# Shaping a nanobody against the KH domain of ribosomal protein uS3

An arginine projects from a helix beside an exposed β-strand, offering a binder both a positive charge and a long hydrocarbon stem to lean on. It belongs to the target, the type-2 KH domain of small ribosomal subunit protein uS3 from Desulfitobacterium hafniense. None of these nanobodies was made or assayed; structures and binding effects alike were computed.

Target sequence: VRKFVKTKLQQAGVPKVEIERAANRVKVSIYAAKPGIVIGRGGTEVENLRKQLEAMTGKQVAVNIVEVK

Starting nanobody: QVQLQESGGGLVQAGDSLRLSCAASGRAANAKVTGWFRQAPGKEREFVAGIDSRGTIAHYADFVKGRFTISRDNVKNTVYLQMNSLKPEDTAVYYCAAQDTADGWDNPGEYDYWGQGTQVTVSS

Predicted complex (target, then binder):
């Protein structure tokens, strides 16, 4: 999961990805220099990412995008 | 009339916690993004955190540093900002805002609905 996110979002400047697991959920925190690239117009890029992570993990995924700088 | 109403502000000491609530009604209850902004005297309104309509995507400003958590309860149409480890520099009026587009989550110009604000004061 961490490697996949870093590779996919390399252009957004992601120095750090944290993963928290609780019960039937996974929370992925993405630290990004350019959060707008992670989110995408209308939120479509981050929603696509969330769905991909759900497919990979088989769990419900929440995504936090934390601006760094 | 008023479609977003904040509550939960008050006077606290450094290190304390507060939870702000934002109750949405009317068209604001169907917004795609709801966010919190804050404004200290003499400063520009600045983005604190935002959350999507399902509560599955959140975005935080860099100064939050893990201290605040945004969440929502879609049964009550209410968005919360849990503020922990409060500092005097967090003193501001906190505004709830909502937008229909999900573009520019940190840009106040993209928000169509605004609450009247709730004062948070953190003393040392």
């Amino acid at each position: 999961v961490r490697k996949f996110v870093k590779t996919k979002l390399q252009q957004a400047g992601v120095p750090k990805v944290e993963i928290e697991r609780a019960a039937n959920r996974v929370k992925v925190s993405i630290y990004a220099a350019k959060p707008g690239i992670v989110i995408g117009r209308g939120g479509t890029e981050v929603e696509n990412l969330r769905k991909q992570l759900e497919a990979m993990t088989g769990k419900q995924v929440a995504v936090n995008i934390v601006e760094v700088k | 009339q008023v479609q977003l109403q904040e509550s939960g502000g008050g006077l606290v000491q450094a290190g304390d916690s507060l939870r702000l609530s934002c109750a949405a009604s009317g068209r604001a209850a169907n917004a795609k993004v709801t966010g919190w902004f804050r404004q200290a005297p003499g400063k520009e309104r600045e983005f604190v955190a935002g959350i999507d309509s399902r509560g599955t995507i959140a975005h935080y400003a860099d100064f939050v540093k893990g201290r605040f958590t945004i969440s929502r309860d879609n049964v009550k149409n209410t968005v919360y900002l849990q503020m922990n480890s409060l500092k005097p520099e967090d003193t501001a009026v906190y505004y709830c805002a909502a937008q229909d587009t999900a573009d520019g989550w940190d840009n106040p110009g993209e928000y169509d609905y605004w609450g009247q604000g709730t004062q948070v004061t953190v003393s040392s």

Numbering runs sequentially along each chain and follows no antibody scheme. In the starting model, binder Thr56, Ala58 and Tyr60 formed backbone hydrogen bonds with the target strand at Val63, Ile65 and Glu67. CDR2 side chains reached the target helices, including that arginine, Arg50, while CDR3 met target Ile39 and Gly42. Each step mutated the parent, the best design up to that point.

## 1. I57M/H59E

This CDR2 pair scored far below the parent. Binder Ile57 had rested against target Val46, Arg50 and Val63, while His59 had contacted target Pro35, Ile39 and Ile65 and hydrogen-bonded to the Ile65 backbone. The variant could not be placed reliably. A carboxylate in that nonpolar patch was plausibly costly, though methionine may also have contributed.

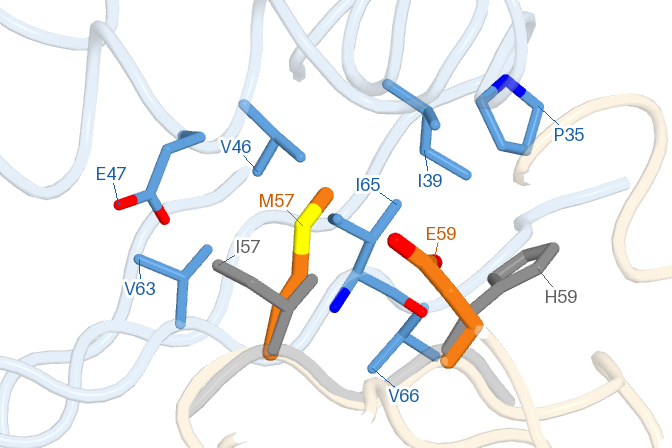
I57M/H59E overlaid on the parent's pose near target Pro35, Ile39, Val46 and Ile65, with old side chains gray, new ones orange and target residues blue. Each close-up shows one of several predicted models, with close polar atoms joined by dashes; the description keeps to bonds found in a majority of the models.

## 2. A58V/T101N

These mutations were predicted to diminish binding sharply. Binder Ala58 had paired through its backbone with target Val63 and Ile65, whereas Thr101 in CDR3 only grazed target Gly42. Valine may have disturbed the strand pairing, but no dependable complex emerged to show it.

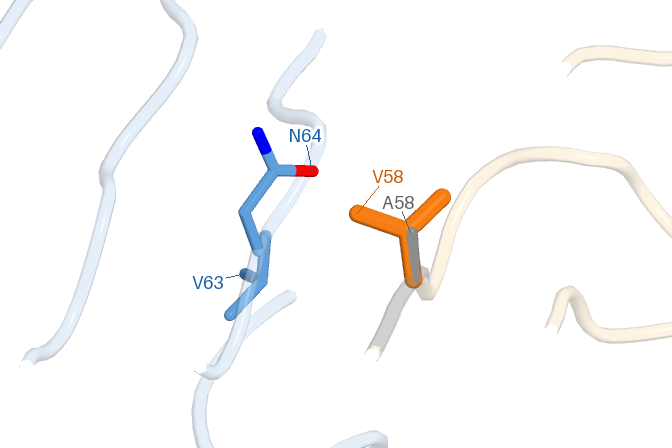
A58V superimposed on the parent's pose beside target Val63 and Asn64.

## 3. I57W/H59M

The variant underperformed severely in silico, and its placement was uncertain. Tryptophan may have been too large for the space binder Ile57 occupied between the target's helix and strand. Methionine, although nonpolar, could not reproduce the histidine's hydrogen bond to target Ile65.

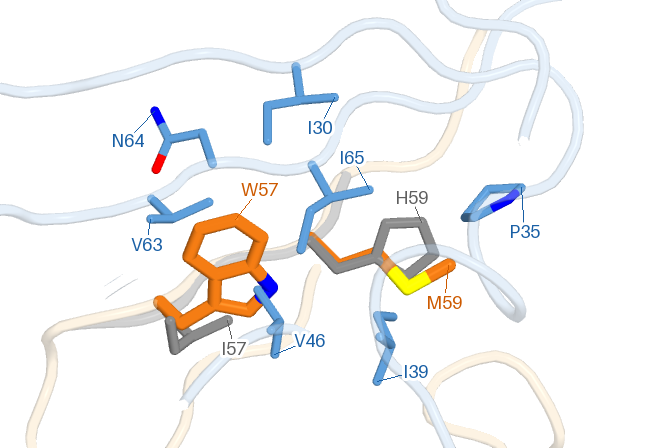
I57W/H59M laid onto the parent's pose among target Pro35, Ile39, Val46, Val63 and Ile65.

## 4. I57M/A58V

This combination was computed to be strongly unfavorable and gave no trustworthy binding geometry. It altered both a side chain facing target Val46 and its strand-pairing neighbor. Since H59E and T101N were absent, these two conservative-looking CDR2 mutations together sufficed for a large loss.

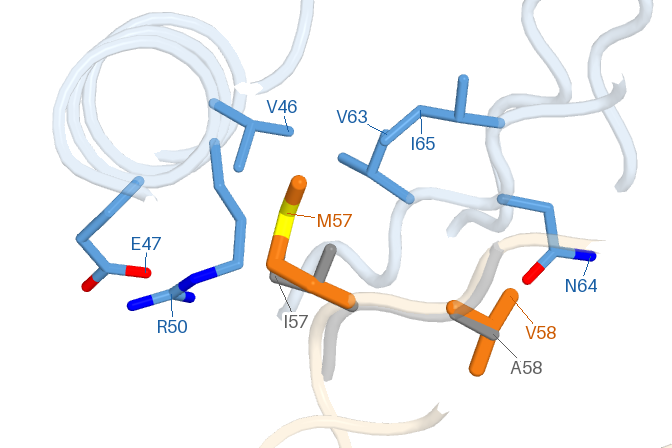
I57M/A58V overlaid on the parent's pose near target Val46, Arg50, Val63 and Asn64.

## 5. R54E/A58M

By the score, this design was greatly inferior. Binder Arg54 had formed a salt bridge with target Glu47, despite lying near the positive target Arg50. Reversing the charge could have turned that bridge into repulsion, while methionine added bulk at the paired strand. Without a reliable pose, both explanations remained conjecture.

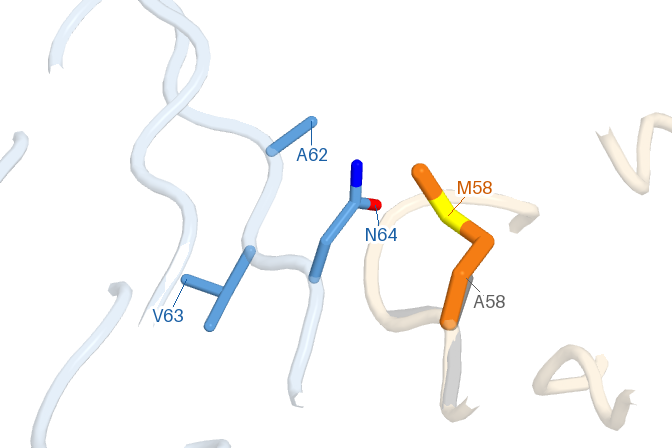
A58M placed on the parent's pose beside target Ala62, Val63 and Asn64.

## 6. T56L/P108E

This pair scored above the parent, and both mutations were carried forward. Binder Leu56 kept the threonine's backbone bond to target Val63 and its contact with Arg50, and also reached target Gln60. Neighboring Ile57 lost its packing against target Arg50 and Val63. Leucine may have suited the arginine's hydrocarbon stem better, but its effect was not separated from that of P108E in CDR3, where neither residue touched the target consistently.

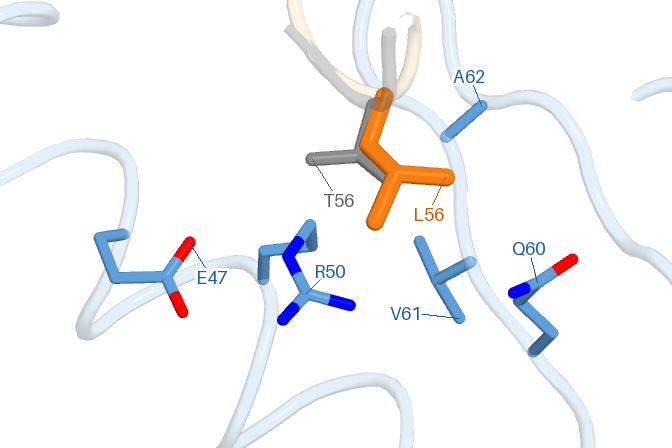
T56L beside target Glu47, Arg50 and Gln60.

## 7. R54L/I57L

A steep loss was computed for this unfavorable pair, which had no well-defined pose. Leucine at binder position 54 could not maintain the salt bridge to target Glu47. At 57 it preserved size and hydrophobicity but moved the branch point, possibly spoiling the fit against target Val46.

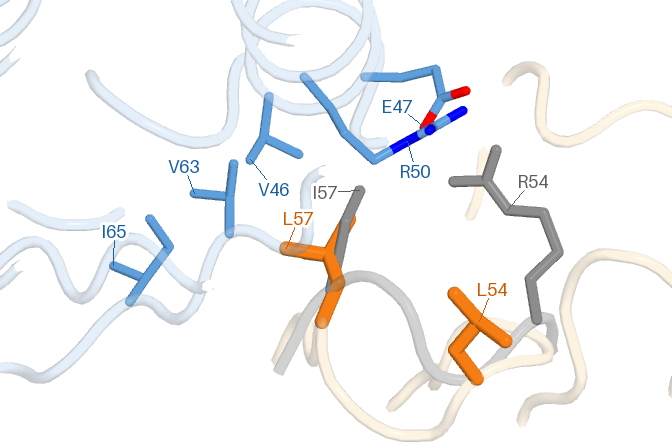
R54L/I57L near target Val46, Glu47 and Arg50.

## 8. V33L/A102R

The design underperformed the parent in silico. Binder position 33, in CDR1, made no lasting target contact before or after, and Arg102 lay against target Gly42 as alanine had. The contacts did not explain the decline.

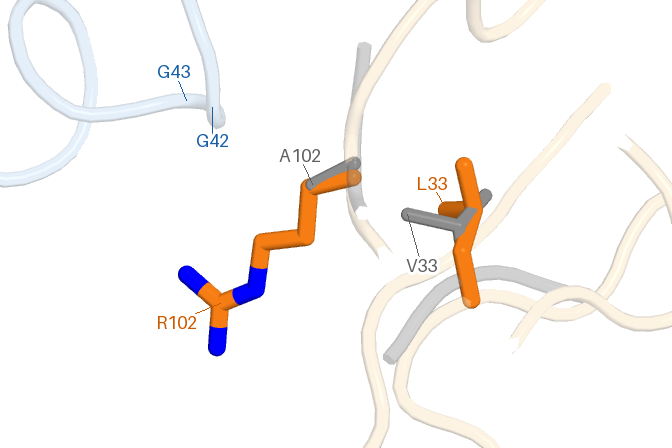
V33L/A102R with target Gly42 and Gly43.

## 9. R54K/I57M

These substitutions were predicted to diminish binding greatly, and the complex could not be modelled with confidence. Lysine retained the positive charge that had paired with target Glu47, and methionine the nonpolar character that had met target Val46. Side-chain shape therefore probably mattered at one or both positions.

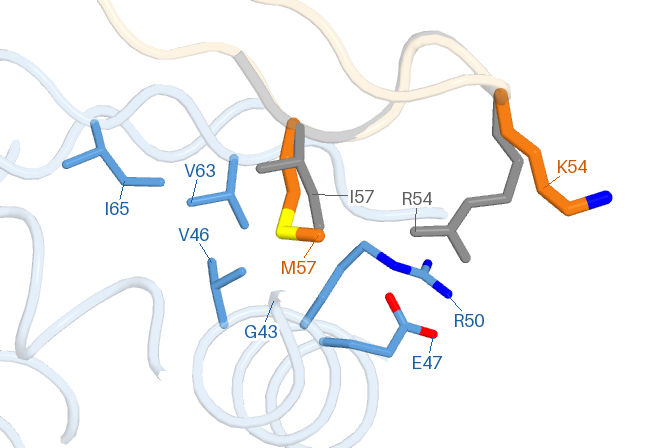
R54K/I57M superimposed on the parent's pose near target Val46, Glu47 and Arg50.

## 10. N30R/D112L

This variant was superior by the score and became the parent. Neither binder position, 30 in CDR1 or 112 in CDR3, held a steady target contact in either design. The mutations made the nanobody more positive and might have influenced its loop conformations, but no direct contact accounted for the gain.

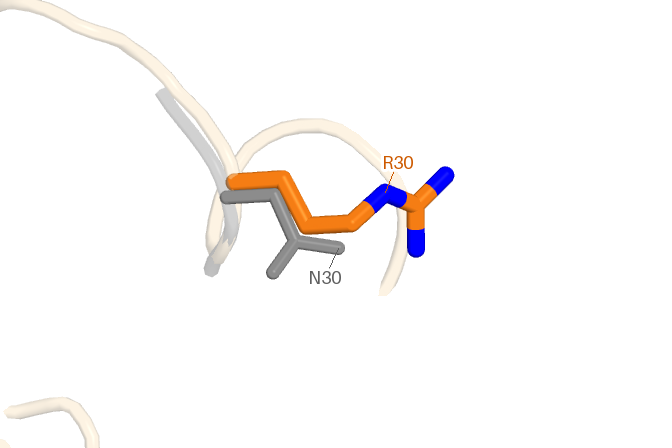
N30R, with no target residue near enough to be drawn.

## 11. L56G/A58S

The pair scored far below the new parent. Both positions kept their backbone bonds to the target strand, but glycine gave up the packing on target Arg50. Binder Ile57 regained contact with target Arg50 and Val63, and binder Asp52 approached the similarly charged target Glu47. Lost packing, added flexibility and repulsion could each have contributed, as could the serine.

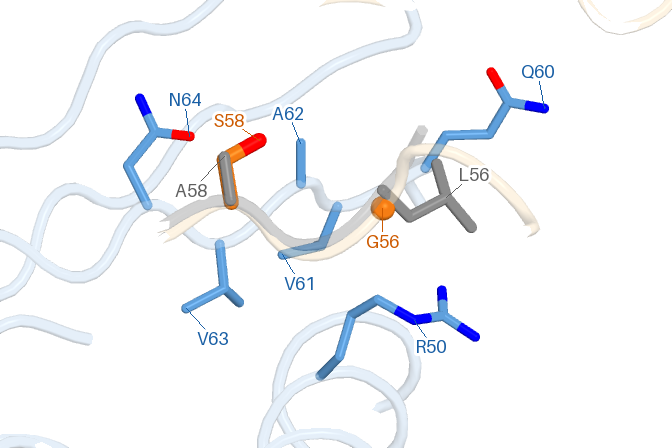
L56G/A58S beside target Arg50, Val63 and Asn64.

## 12. A102Q/W105L

This CDR3 pair was computed to be highly unfavorable. Binder Gln102 exchanged packing on target Gly42 for a backbone bond with Gly43. Leu105 scarcely reached target Ile39, where tryptophan had rested, and binder His59 lost its bond to target Ile65. The broad indole may have both covered Ile39 and helped position the histidine.

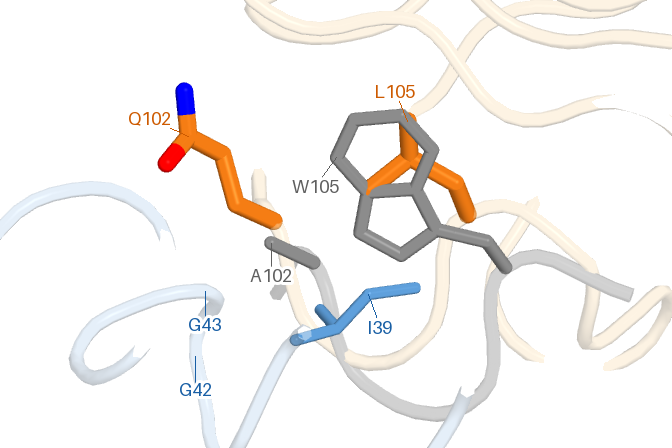
A102Q/W105L near target Ile39, Gly42 and Gly43.

## 13. A58T/D103N

The variant scored about level with the parent and was not kept. Binder Thr58 preserved the strand pairing and added a hydrogen bond to target Asn64, while Asn103 retained the aspartate's bond to the target Gly42 backbone. A charge at 103 thus seemed dispensable. Because threonine branches like valine, branching alone could hardly explain the earlier losses involving A58V.

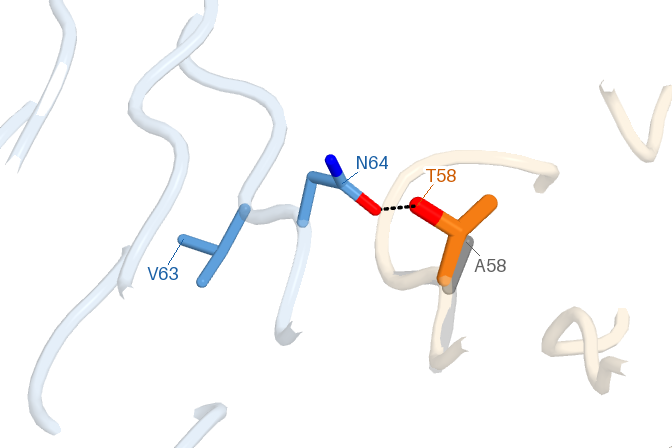
A58T beside target Val63 and Asn64.

## 14. A102R/L112D

In silico, this design underperformed by a wide margin. Binder Arg102 touched target Gly43 as well as Gly42, while the restored Asp112 had no stable target contact. These contacts left the loss unexplained. It was consistent with a cost for Arg102, a benefit from Leu112, or both.

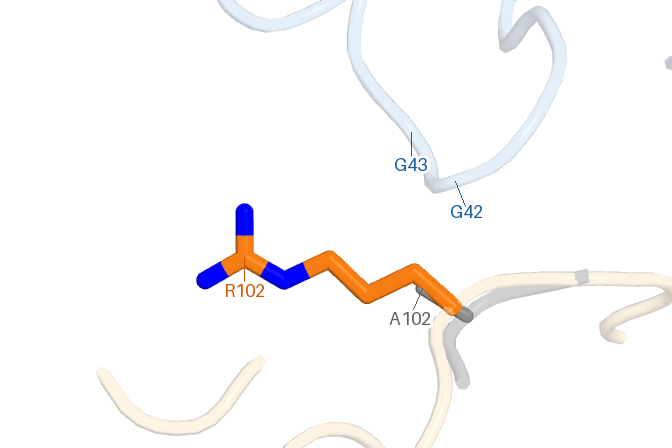
A102R next to target Gly42 and Gly43.

## 15. L56V/D103Y

The result was far inferior by the score. Binder Val56 maintained the leucine's contacts with target Arg50 and Val63. Tyr103 lay against target Arg41 and Gly42 but lacked the hydrogen bond to the Gly42 backbone. That exposed loop may favor a small polar partner, although the shorter side chain at 56 could also have mattered.

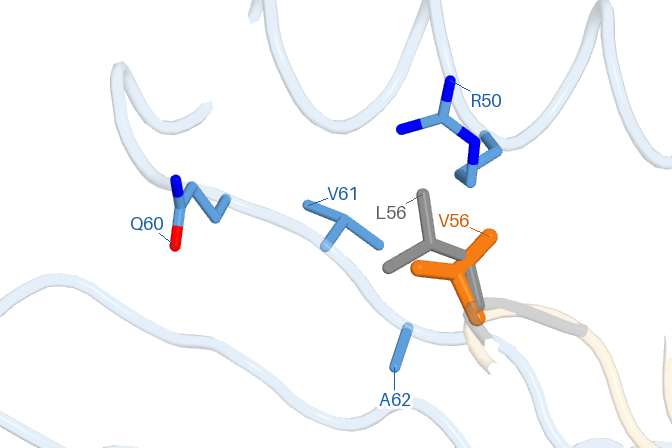
L56V near target Arg50, Gln60 and Ala62.

## 16. D103E/W105T

These mutations were predicted to diminish binding. Binder Glu103 kept the bond to target Gly42 and added packing on Arg41, but Thr105 only brushed target Ile39. Binder His59 again lost its bond to target Ile65, supporting the inference that Trp105 helped hold it in place.

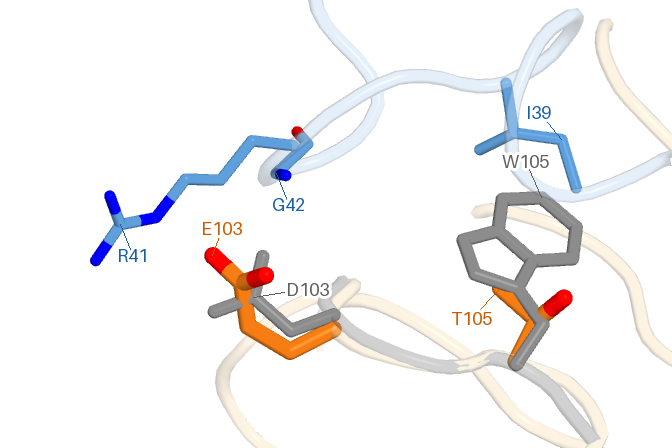
D103E/W105T with target Ile39, Arg41 and Gly42.

## What the predictions favor

The best design came from step 10 and carried N30R/T56L/P108E/D112L. It scored far above the starting nanobody, with a confidently modelled interface.

Final sequence: QVQLQESGGGLVQAGDSLRLSCAASGRAARAKVTGWFRQAPGKEREFVAGIDSRGLIAHYADFVKGRFTISRDNVKNTVYLQMNSLKPEDTAVYYCAAQDTADGWDNEGEYLYWGQGTQVTVSS

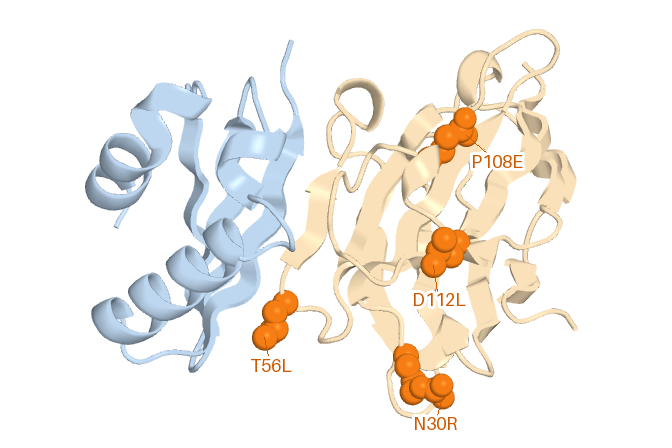
The final complex, with the target pale blue, the binder pale orange and side chains that differ from the start as orange spheres.

The predictions favored a binder that paired its backbone, at positions 56, 58 and 60, with target Val63, Ile65 and Glu67. Along this segment, the preferred design used Arg54 to bridge to target Glu47, Leu56 to cover target Arg50, Ile57 to meet target Val46, and His59 to combine packing on target Pro35 and Ile39 with a hydrogen bond. Position 58 accepted alanine, or threonine alongside D103N. Framework Tyr60 rested on target Asn64, and Asp62 on target Glu67 and Lys69.

In CDR3, the models favored a small residue at 102, a short hydrogen-bonding side chain at 103 for target Gly42, and tryptophan at 105 over target Ile39. They disfavored designs that replaced binder Arg54, Ile57 or His59, shrank Leu56 or Trp105, or enlarged Ala102. Mutations outside the contact surface also mattered, but all were tested in pairs, so each single-position preference remains an inference.